# Shaping a minibinder against the small subunit of *Escherichia coli* nitrite reductase (NADH)

The binder covers a surface of this subunit made of largely hydrophobic strands, neighboring loops and a short helix bearing an arginine. All structures and binding outcomes here are predictions, with no experimental measurements behind them.

Target sequence: MSQWKDICKIDDILPETGVCALLGDEQVAIFRPYHSDQVFAISNIDPFFESSVLSRGLIAEHQGELWVASPLKKQRFRLSDGLCMEDEQFSVKHYEARVKDGVVQLRG

Starting binder: MLKVELLSSKKGYDYDDNEFTVYKAKVNGVKLGFVVYKSEGVESEEDIKEAGREHVEQTWVVKIN

Predicted complex (target, then binder):
């Protein structure tokens, strides 16, 4: 089981936004959808274009679940598991994320 | 200043049919793909590299060393 790694302070992520961080060699988009410590993490790479853009995407709720829409073609990736709504074959890697003592941590 | 090494590029079109280019690059040794829209008028190699620096500076919380 991978170890938890400290990434940033929760205050580094504005509510309703995302940021990108590295976990080893992997780019991880970390999203903070609400004014709370709840965070989600998926790959930062839009799999349709192999571009490092998902942290810039728009967070939206759809049928009780949170998604991020890529800024390019607006394909949507579920924050809880990385599922691509438009094409399951293009789903992205999901990472465990939590906040402990004000610090955002990732485990992959 | 972040060091940018351009590797390859590929054109695409966004949701509204605006043309962009994805530049695959290493920025301080980290592989990533940043997007530059045709409408930005960025064509020189140095201006493309500057777009790569801005991409990292705007979206990343962890300093690339």
């Amino acid at each position: 089981m991978s170890q938890w790694k400290d990434i940033c302070k929760i205050d580094d992520i504005l509510p309703e936004t995302g940021v990108c961080a590295l976990l080893g060699d992997e780019q991880v988009a970390i999203f903070r959808p609400y004014h709370s410590d709840q965070v989600f993490a998926i790959s930062n790479i839009d799999p349709f274009f192999e571009s490092s853009v998902l942290s810039r995407g728009l967070i939206a709720e759809h049928q009780g679940e949170l998604w991020v829409a890529s800024p390019l073609k607006k394909q949507r990736f579920r924050l809880s598991d990385g599922l691509c709504m438009e094409d399951e074959q293009f789903s992205v890697k999901h990472y465990e994320a939590r906040v402990k003592d004000g610090v955002v941590q990732l485990r992959g | 200043m972040l060091k940018v090494e351009l590797l390859s590029s590929k054109k695409g079109y966004d949701y509204d049919d605006n043309e962009f280019t994805v530049y695959k690059a290493k920025v301080n040794g980290v592989k990533l793909g940043f997007v530059v829209y045709k409408s930005e008028g960025v064509e020189s190699e140095e201006d493309i590299k500057e777009a790569g620096r801005e991409h990292v500076e705007q979206t990343w919380v962890v300093k690339i060393n």

The binder's first two strands lie against the target loops carrying Phe49 and Leu72. In its third strand, Gly33 hydrogen-bonds to target Ser52. Its helix ends beside target Arg56, and its tail follows the target strand from Val19 to Leu22. Each variant is compared with its parent, the best design so far.

## F20I/H55Q/V61T

F20I/H55Q/V61T ranks far worse, and the model cannot place it reliably. In the parent, binder Phe20 rests on target Phe49 and Leu72, binder His55 bonds to target Ser52, and binder Val61 covers target Cys8, Val19 and Ala21. Removing rings and adding polarity at a hydrophobic patch may both contribute.

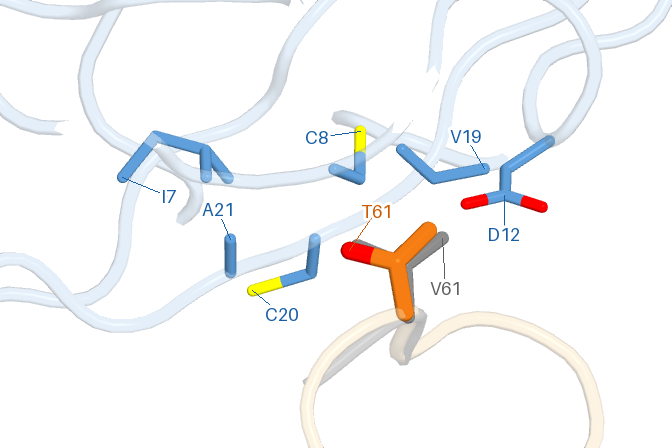
V61T near target Cys8, Val19 and Ala21, with the old side chain gray, the new one orange and target residues blue. Each close-up shows one of several predicted models, with close polar atoms joined by dashes; only those that persist from model to model count as bonds in the text.

## V30H/H55F/K63Y

V30H/H55F/K63Y is predicted to stabilize the complex and becomes the parent. In the binder's helix, Phe55 gives up histidine's hydrogen bond to target Ser52 but spreads across Ser52, Val53 and Arg56, its backbone bonding to the arginine. Binder His30 keeps valine's contact with target Leu22, which the tail's Tyr63 now also touches, unlike the earlier lysine. Broader aromatic packing plausibly explains the gain.

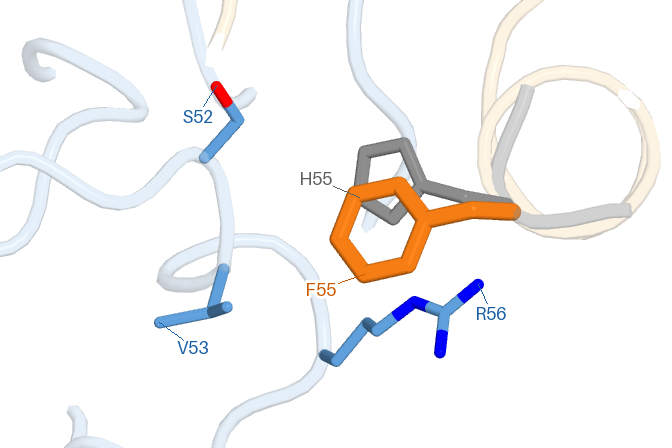
H55F beside target Ser52, Val53 and Arg56.

## G33S/F55Y/T59E

G33S/F55Y/T59E is computed to be highly unfavorable. Binder Glu59 gains a salt bridge to target Arg56, but binder Ser33 loses glycine's backbone pairing with target Ser52, and binder Tyr55 trades packing for hydrogen bonds to that serine. The new polar contacts apparently cannot replace the close fit.

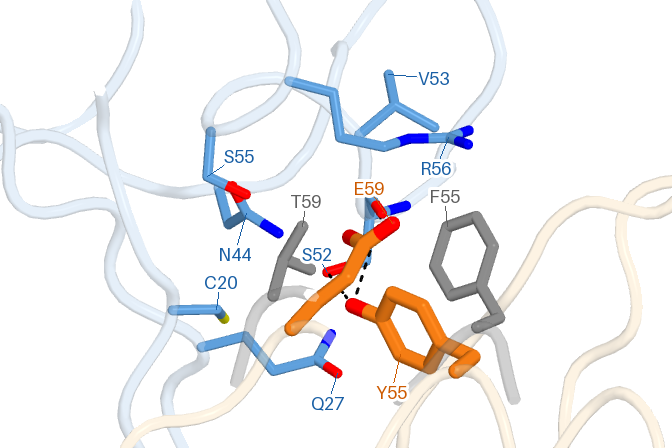
F55Y and T59E among target Cys20, Ser52 and Arg56.

## V22L/H30Y/G33L

By the model, V22L/H30Y/G33L is far less likely to bind, and no dependable arrangement emerges. All three swaps enlarge strand residues, which previously met target Ser51, Leu22 and Ser52, respectively. Leucine may obstruct the close backbone approach that binder Gly33 allows.

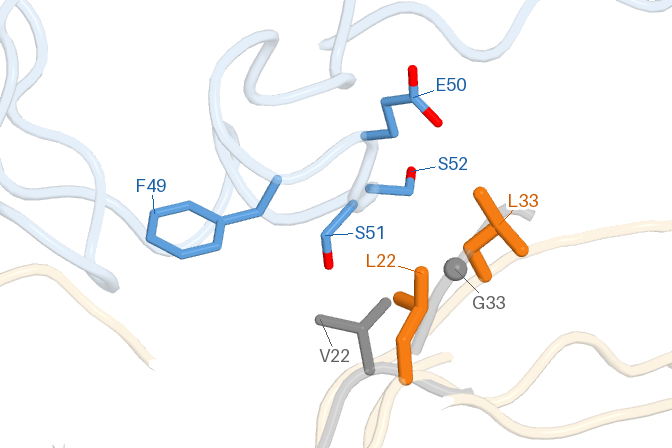
V22L and G33L at the target loop from Phe49 to Ser52.

## G12L/D14M/H30Y

G12L/D14M/H30Y ranks far worse, again without a trustworthy placement. The parent's Gly12 grazes target Phe49, and its Asp14 lies against target Leu72. Larger hydrophobic groups may not fit this first strand, although H30Y, shared with the previous variant, could also be responsible.

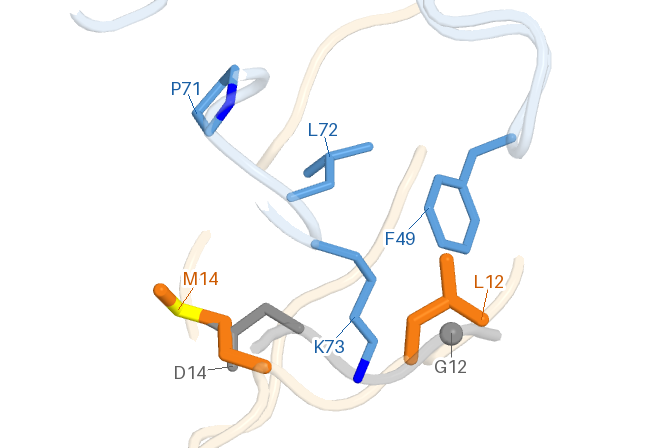
D14M and G12L near target Phe49, Leu72 and Lys73.

## K24S/W60F/V61F

K24S/W60F/V61F leaves the ranking about unchanged, so the parent stays. Binder Ser24 loses lysine's salt bridge to target Glu50. In the tail, Phe60 preserves tryptophan's packing and adds target Ser52. Binder Phe61 shifts toward target Asp12 and Val19, and backbone pairing with target Cys20 disappears. Gains and losses may cancel.

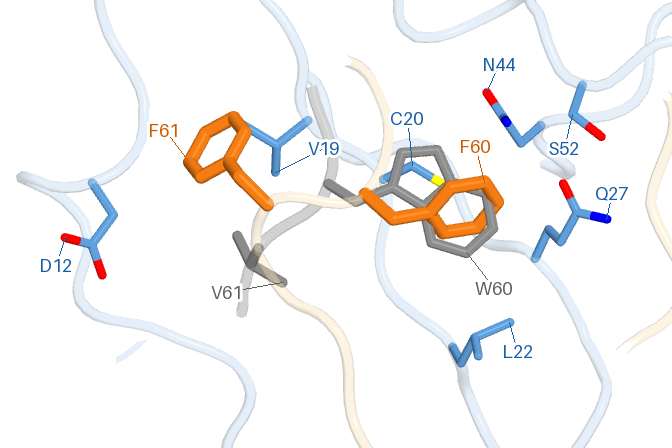
W60F and V61F with target Asp12, Val19, Cys20 and Leu22.

## Y15L/W60I/V61I

Y15L/W60I/V61I is predicted to destabilize the complex. The binder's loop residue Leu15 loses the backbone bond to target Leu72, and neighboring contacts fall away. In the tail, Ile60 no longer reaches target Gln27, and Ile61 leaves target Ala21. Aliphatic groups may cover these surfaces less well than the original rings.

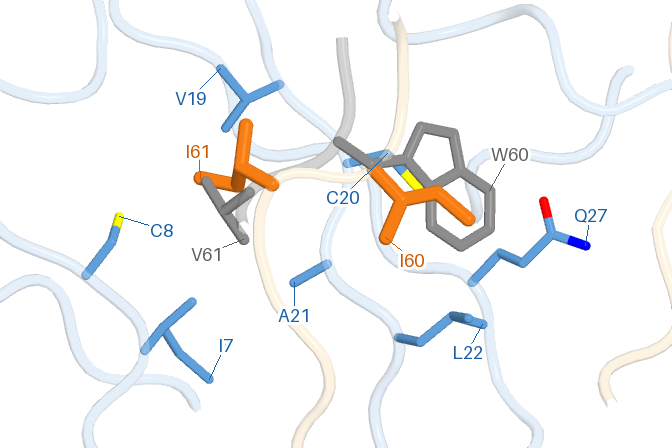
V61I and W60I against target Cys8, Val19, Cys20 and Leu22.

## V36I/Y63K

V36I/Y63K ranks worse. Binder position 36, in the third strand, has no persistent target contact with either side chain. Binder Lys63 abandons target Leu22 for Ile7 and Cys8. Losing tyrosine's packing is the likelier cause, though an effect within the binder's fold remains possible.

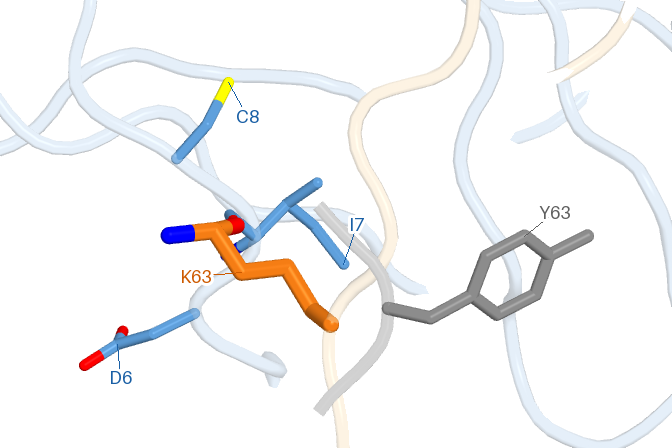
Y63K near target Ile7 and Cys8, with the old binder laid onto the new pose.

## L32N/T59I

L32N/T59I is computed to be roughly neutral and is not kept. Binder Asn32 turns leucine's glancing contact with target Ser52 into a hydrogen bond. At the helix end, binder Ile59 retains the backbone bond to target Cys20 and adds packing there, suggesting that threonine's hydroxyl is dispensable.

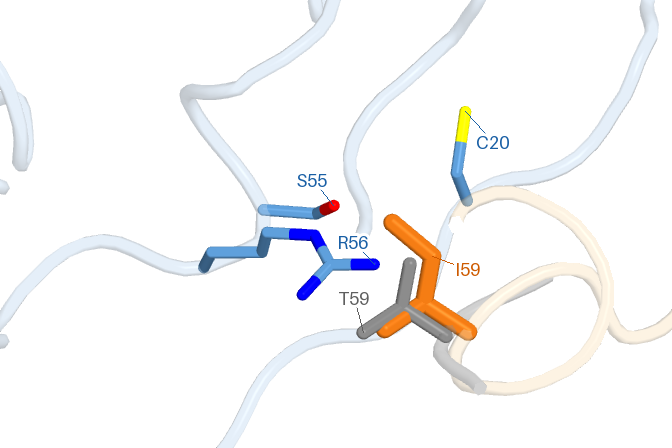
T59I beside target Cys20, Ser55 and Arg56.

## L6I/K31E/Y63K

The model finds L6I/K31E/Y63K less likely to bind. Binder position 6 stays off the interface, and Glu31 keeps the backbone bond to target Gln27. Binder Lys63 leaves target Leu22 without finding another partner, again pointing to the value of tyrosine.

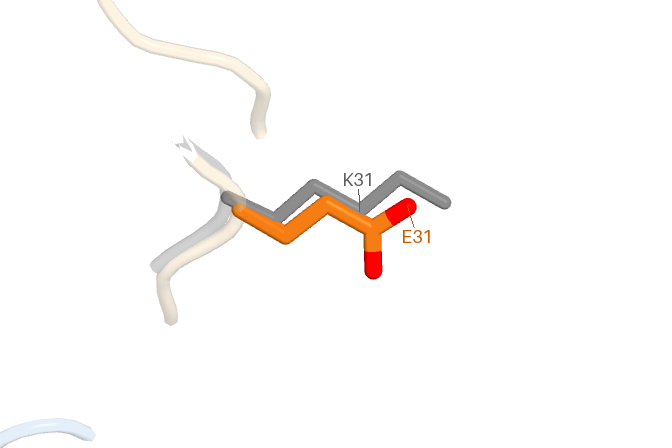
K31E, with no target residue close enough to be drawn.

## H30V/Q58R/Y63P

H30V/Q58R/Y63P is computed to be unfavorable. Binder Val30 still touches target Leu22, but binder Pro63 does not. In the helix, Arg58 replaces glutamine's hydrogen bond to target Arg56 with a nearby positive charge. Repulsion and lost packing could both matter.

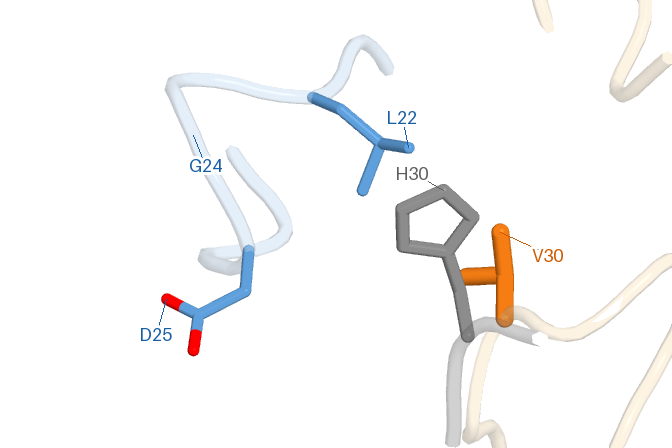
H30V near target Leu22, Gly24 and Asp25.

## K24S/A51E/W60F

K24S/A51E/W60F ranks slightly better, and all three swaps are carried forward. Binder Phe60 keeps contact with target Cys20, Leu22 and Gln27 and adds Ala21, while binder Thr59 gains a hydrogen bond to target Arg56. The salt bridge to target Glu50 goes, and binder position 51 stays off the interface. The smaller ring may fit more neatly, but its effect is not isolated.

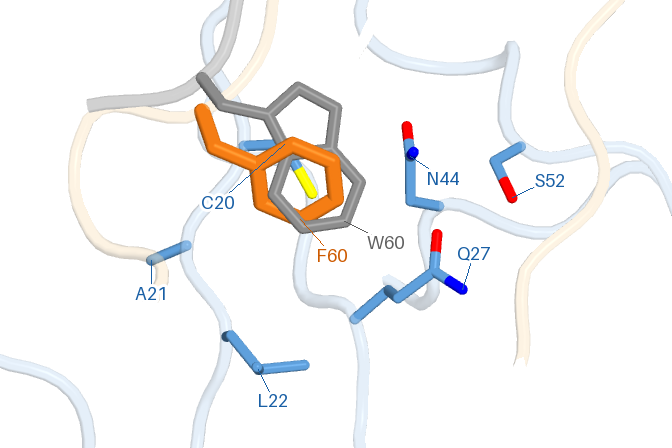
W60F among target Cys20, Ala21, Leu22 and Gln27.

## N18D/E50R/N65Q

With N18D/E50R/N65Q, predicted stability hardly moves, and the parent stays. Binder positions 18 and 50 have no lasting target contact before or after. The terminal Gln65 gains a bond to the backbone of target Leu22, perhaps offset by binder Phe60 losing that same leucine.

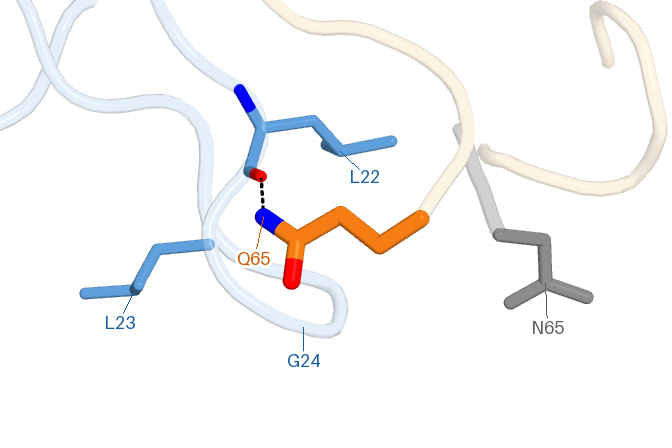
N65Q near target Leu22, Leu23 and Gly24, with the old binder laid onto the new pose.

## V22L/V62F

V22L/V62F is predicted to destabilize the complex greatly. Binder Leu22 keeps target Ser51 and adds Phe49. In the tail, Val62 had touched target Ile7 and Ala21 and paired with the backbone of target Leu22. Binder Phe62 instead lies on target Ile7 and Cys8 without that pairing, suggesting that its bulk displaces the tail.

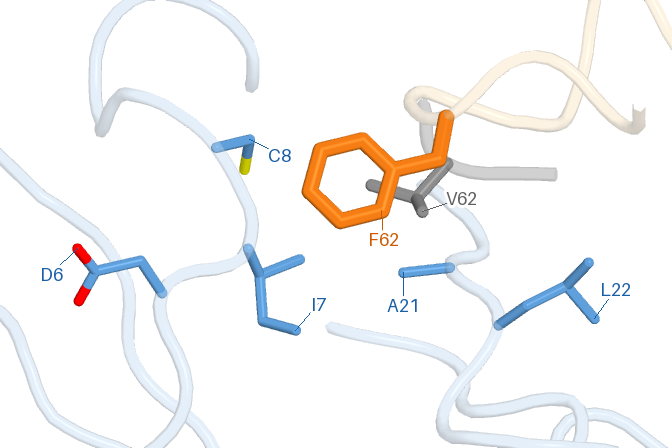
V62F beside target Ile7, Cys8, Ala21 and Leu22.

## V36L/E57K/N65Q

V36L/E57K/N65Q ranks level with the parent and is set aside. None of these positions holds a steady target contact in either design. Elsewhere, binder Tyr15 gains a hydrogen bond to target Lys74 while binder His30 loses its bond to target Asp25, among shifts that seem to balance.

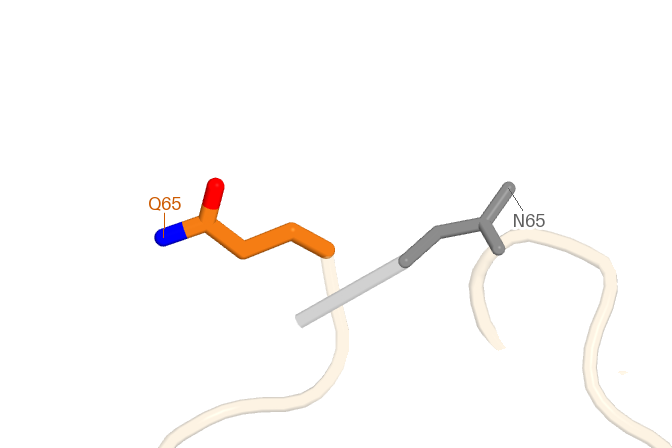
N65Q, with the old binder laid onto the new pose and no target residue near enough to draw.

## V35I/Q58N/V62I

V35I/Q58N/V62I is far less likely to bind, by the model. Binder Ile35 still meets target Leu72, while binder Asn58 loses a faint contact with target Arg56. Binder Ile62 touches target Ile7, Cys8, Asp12 and Val19 but forfeits the backbone bond to target Leu22. As with phenylalanine, enlarging this valine may pull the tail out of register.

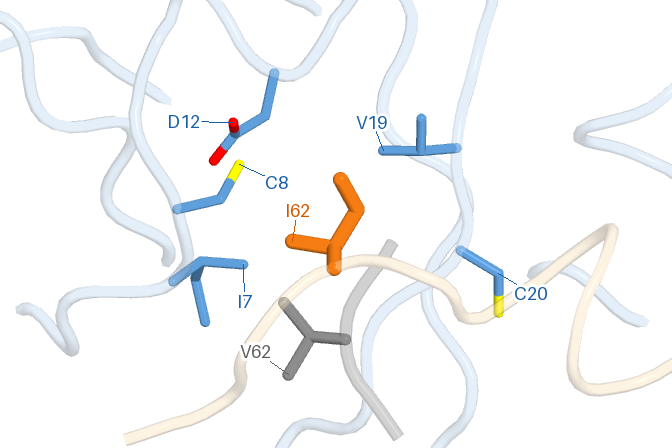
V62I near target Ile7, Cys8, Asp12 and Val19, with the old binder laid onto the new pose.

## V36L/Q58E

V36L/Q58E is computed to be slightly favorable and becomes the parent. Binder Leu36 remains off the interface. Binder Glu58 forms a salt bridge with target Arg56, which glutamine only brushed. Charge complementarity is a reasonable explanation, consistent with the poorer ranking of the variant carrying arginine here.

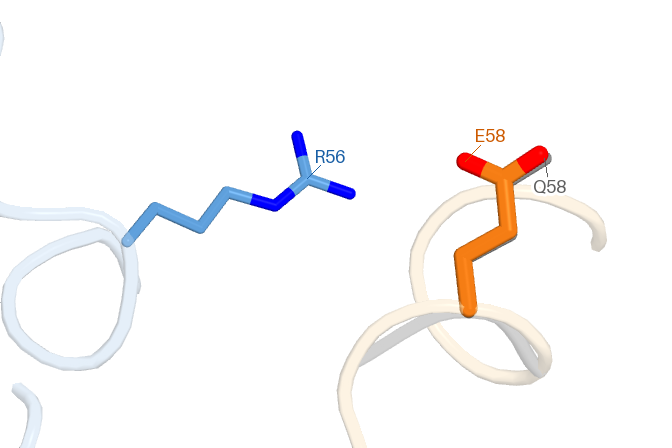
Q58E beside target Arg56.

## Y15E/H30K/E58Q

Y15E/H30K/E58Q ranks about the same, leaving the parent in place. Binder Glu15 keeps the backbone bond to target Leu72 but loses packing against Lys73. Binder Gln58 gives up the salt bridge to target Arg56. Binder Lys30 may compensate, replacing histidine's hydrogen bond to target Asp25 with a salt bridge and bonding to the backbone of target Gly24.

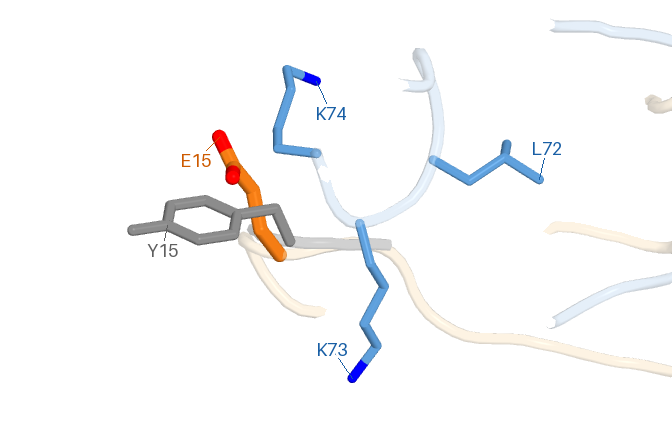
Y15E near target Leu72, Lys73 and Lys74.

## The resulting design

The best design carries K24S/V30H/V36L/A51E/H55F/Q58E/W60F/K63Y. It ranks far better than the start, and its interface is predicted with confidence.

Final binder: MLKVELLSSKKGYDYDDNEFTVYSAKVNGHKLGFVLYKSEGVESEEDIKEEGREFVEETFVVYIN

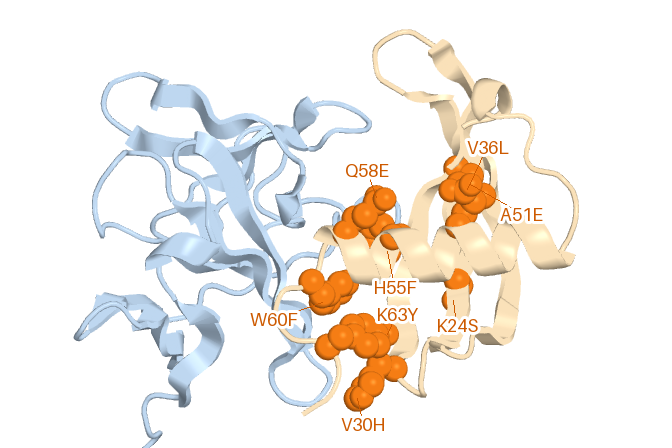
The final complex, with the target pale blue, the binder pale orange and side chains that differ from the start as orange spheres.

## What this target wants

The predictions favor close backbone pairing: binder Gly33 with target Ser52, binder Tyr15 with target Leu72, and binder Thr59, Val61 and Val62 with target Cys20 and Leu22. Glycine at 33 and valine at 62 appear to suit the available space.

Around these bonds, they favor aromatic and hydrophobic cover: binder Phe55 over target Ser52 and Arg56, binder Phe60 and Tyr63 around target Leu22, and binder Phe20 and Val35 on target Leu72. An acidic residue at binder position 58 complements target Arg56, while histidine or lysine at binder position 30 suits target Asp25.

Because the swaps come in groups, individual rules remain inferences. The predictions argue against enlarging binder positions 22, 33 or 62, placing tyrosine at 30, removing the ring at 63, or bringing positive charge up to target Arg56.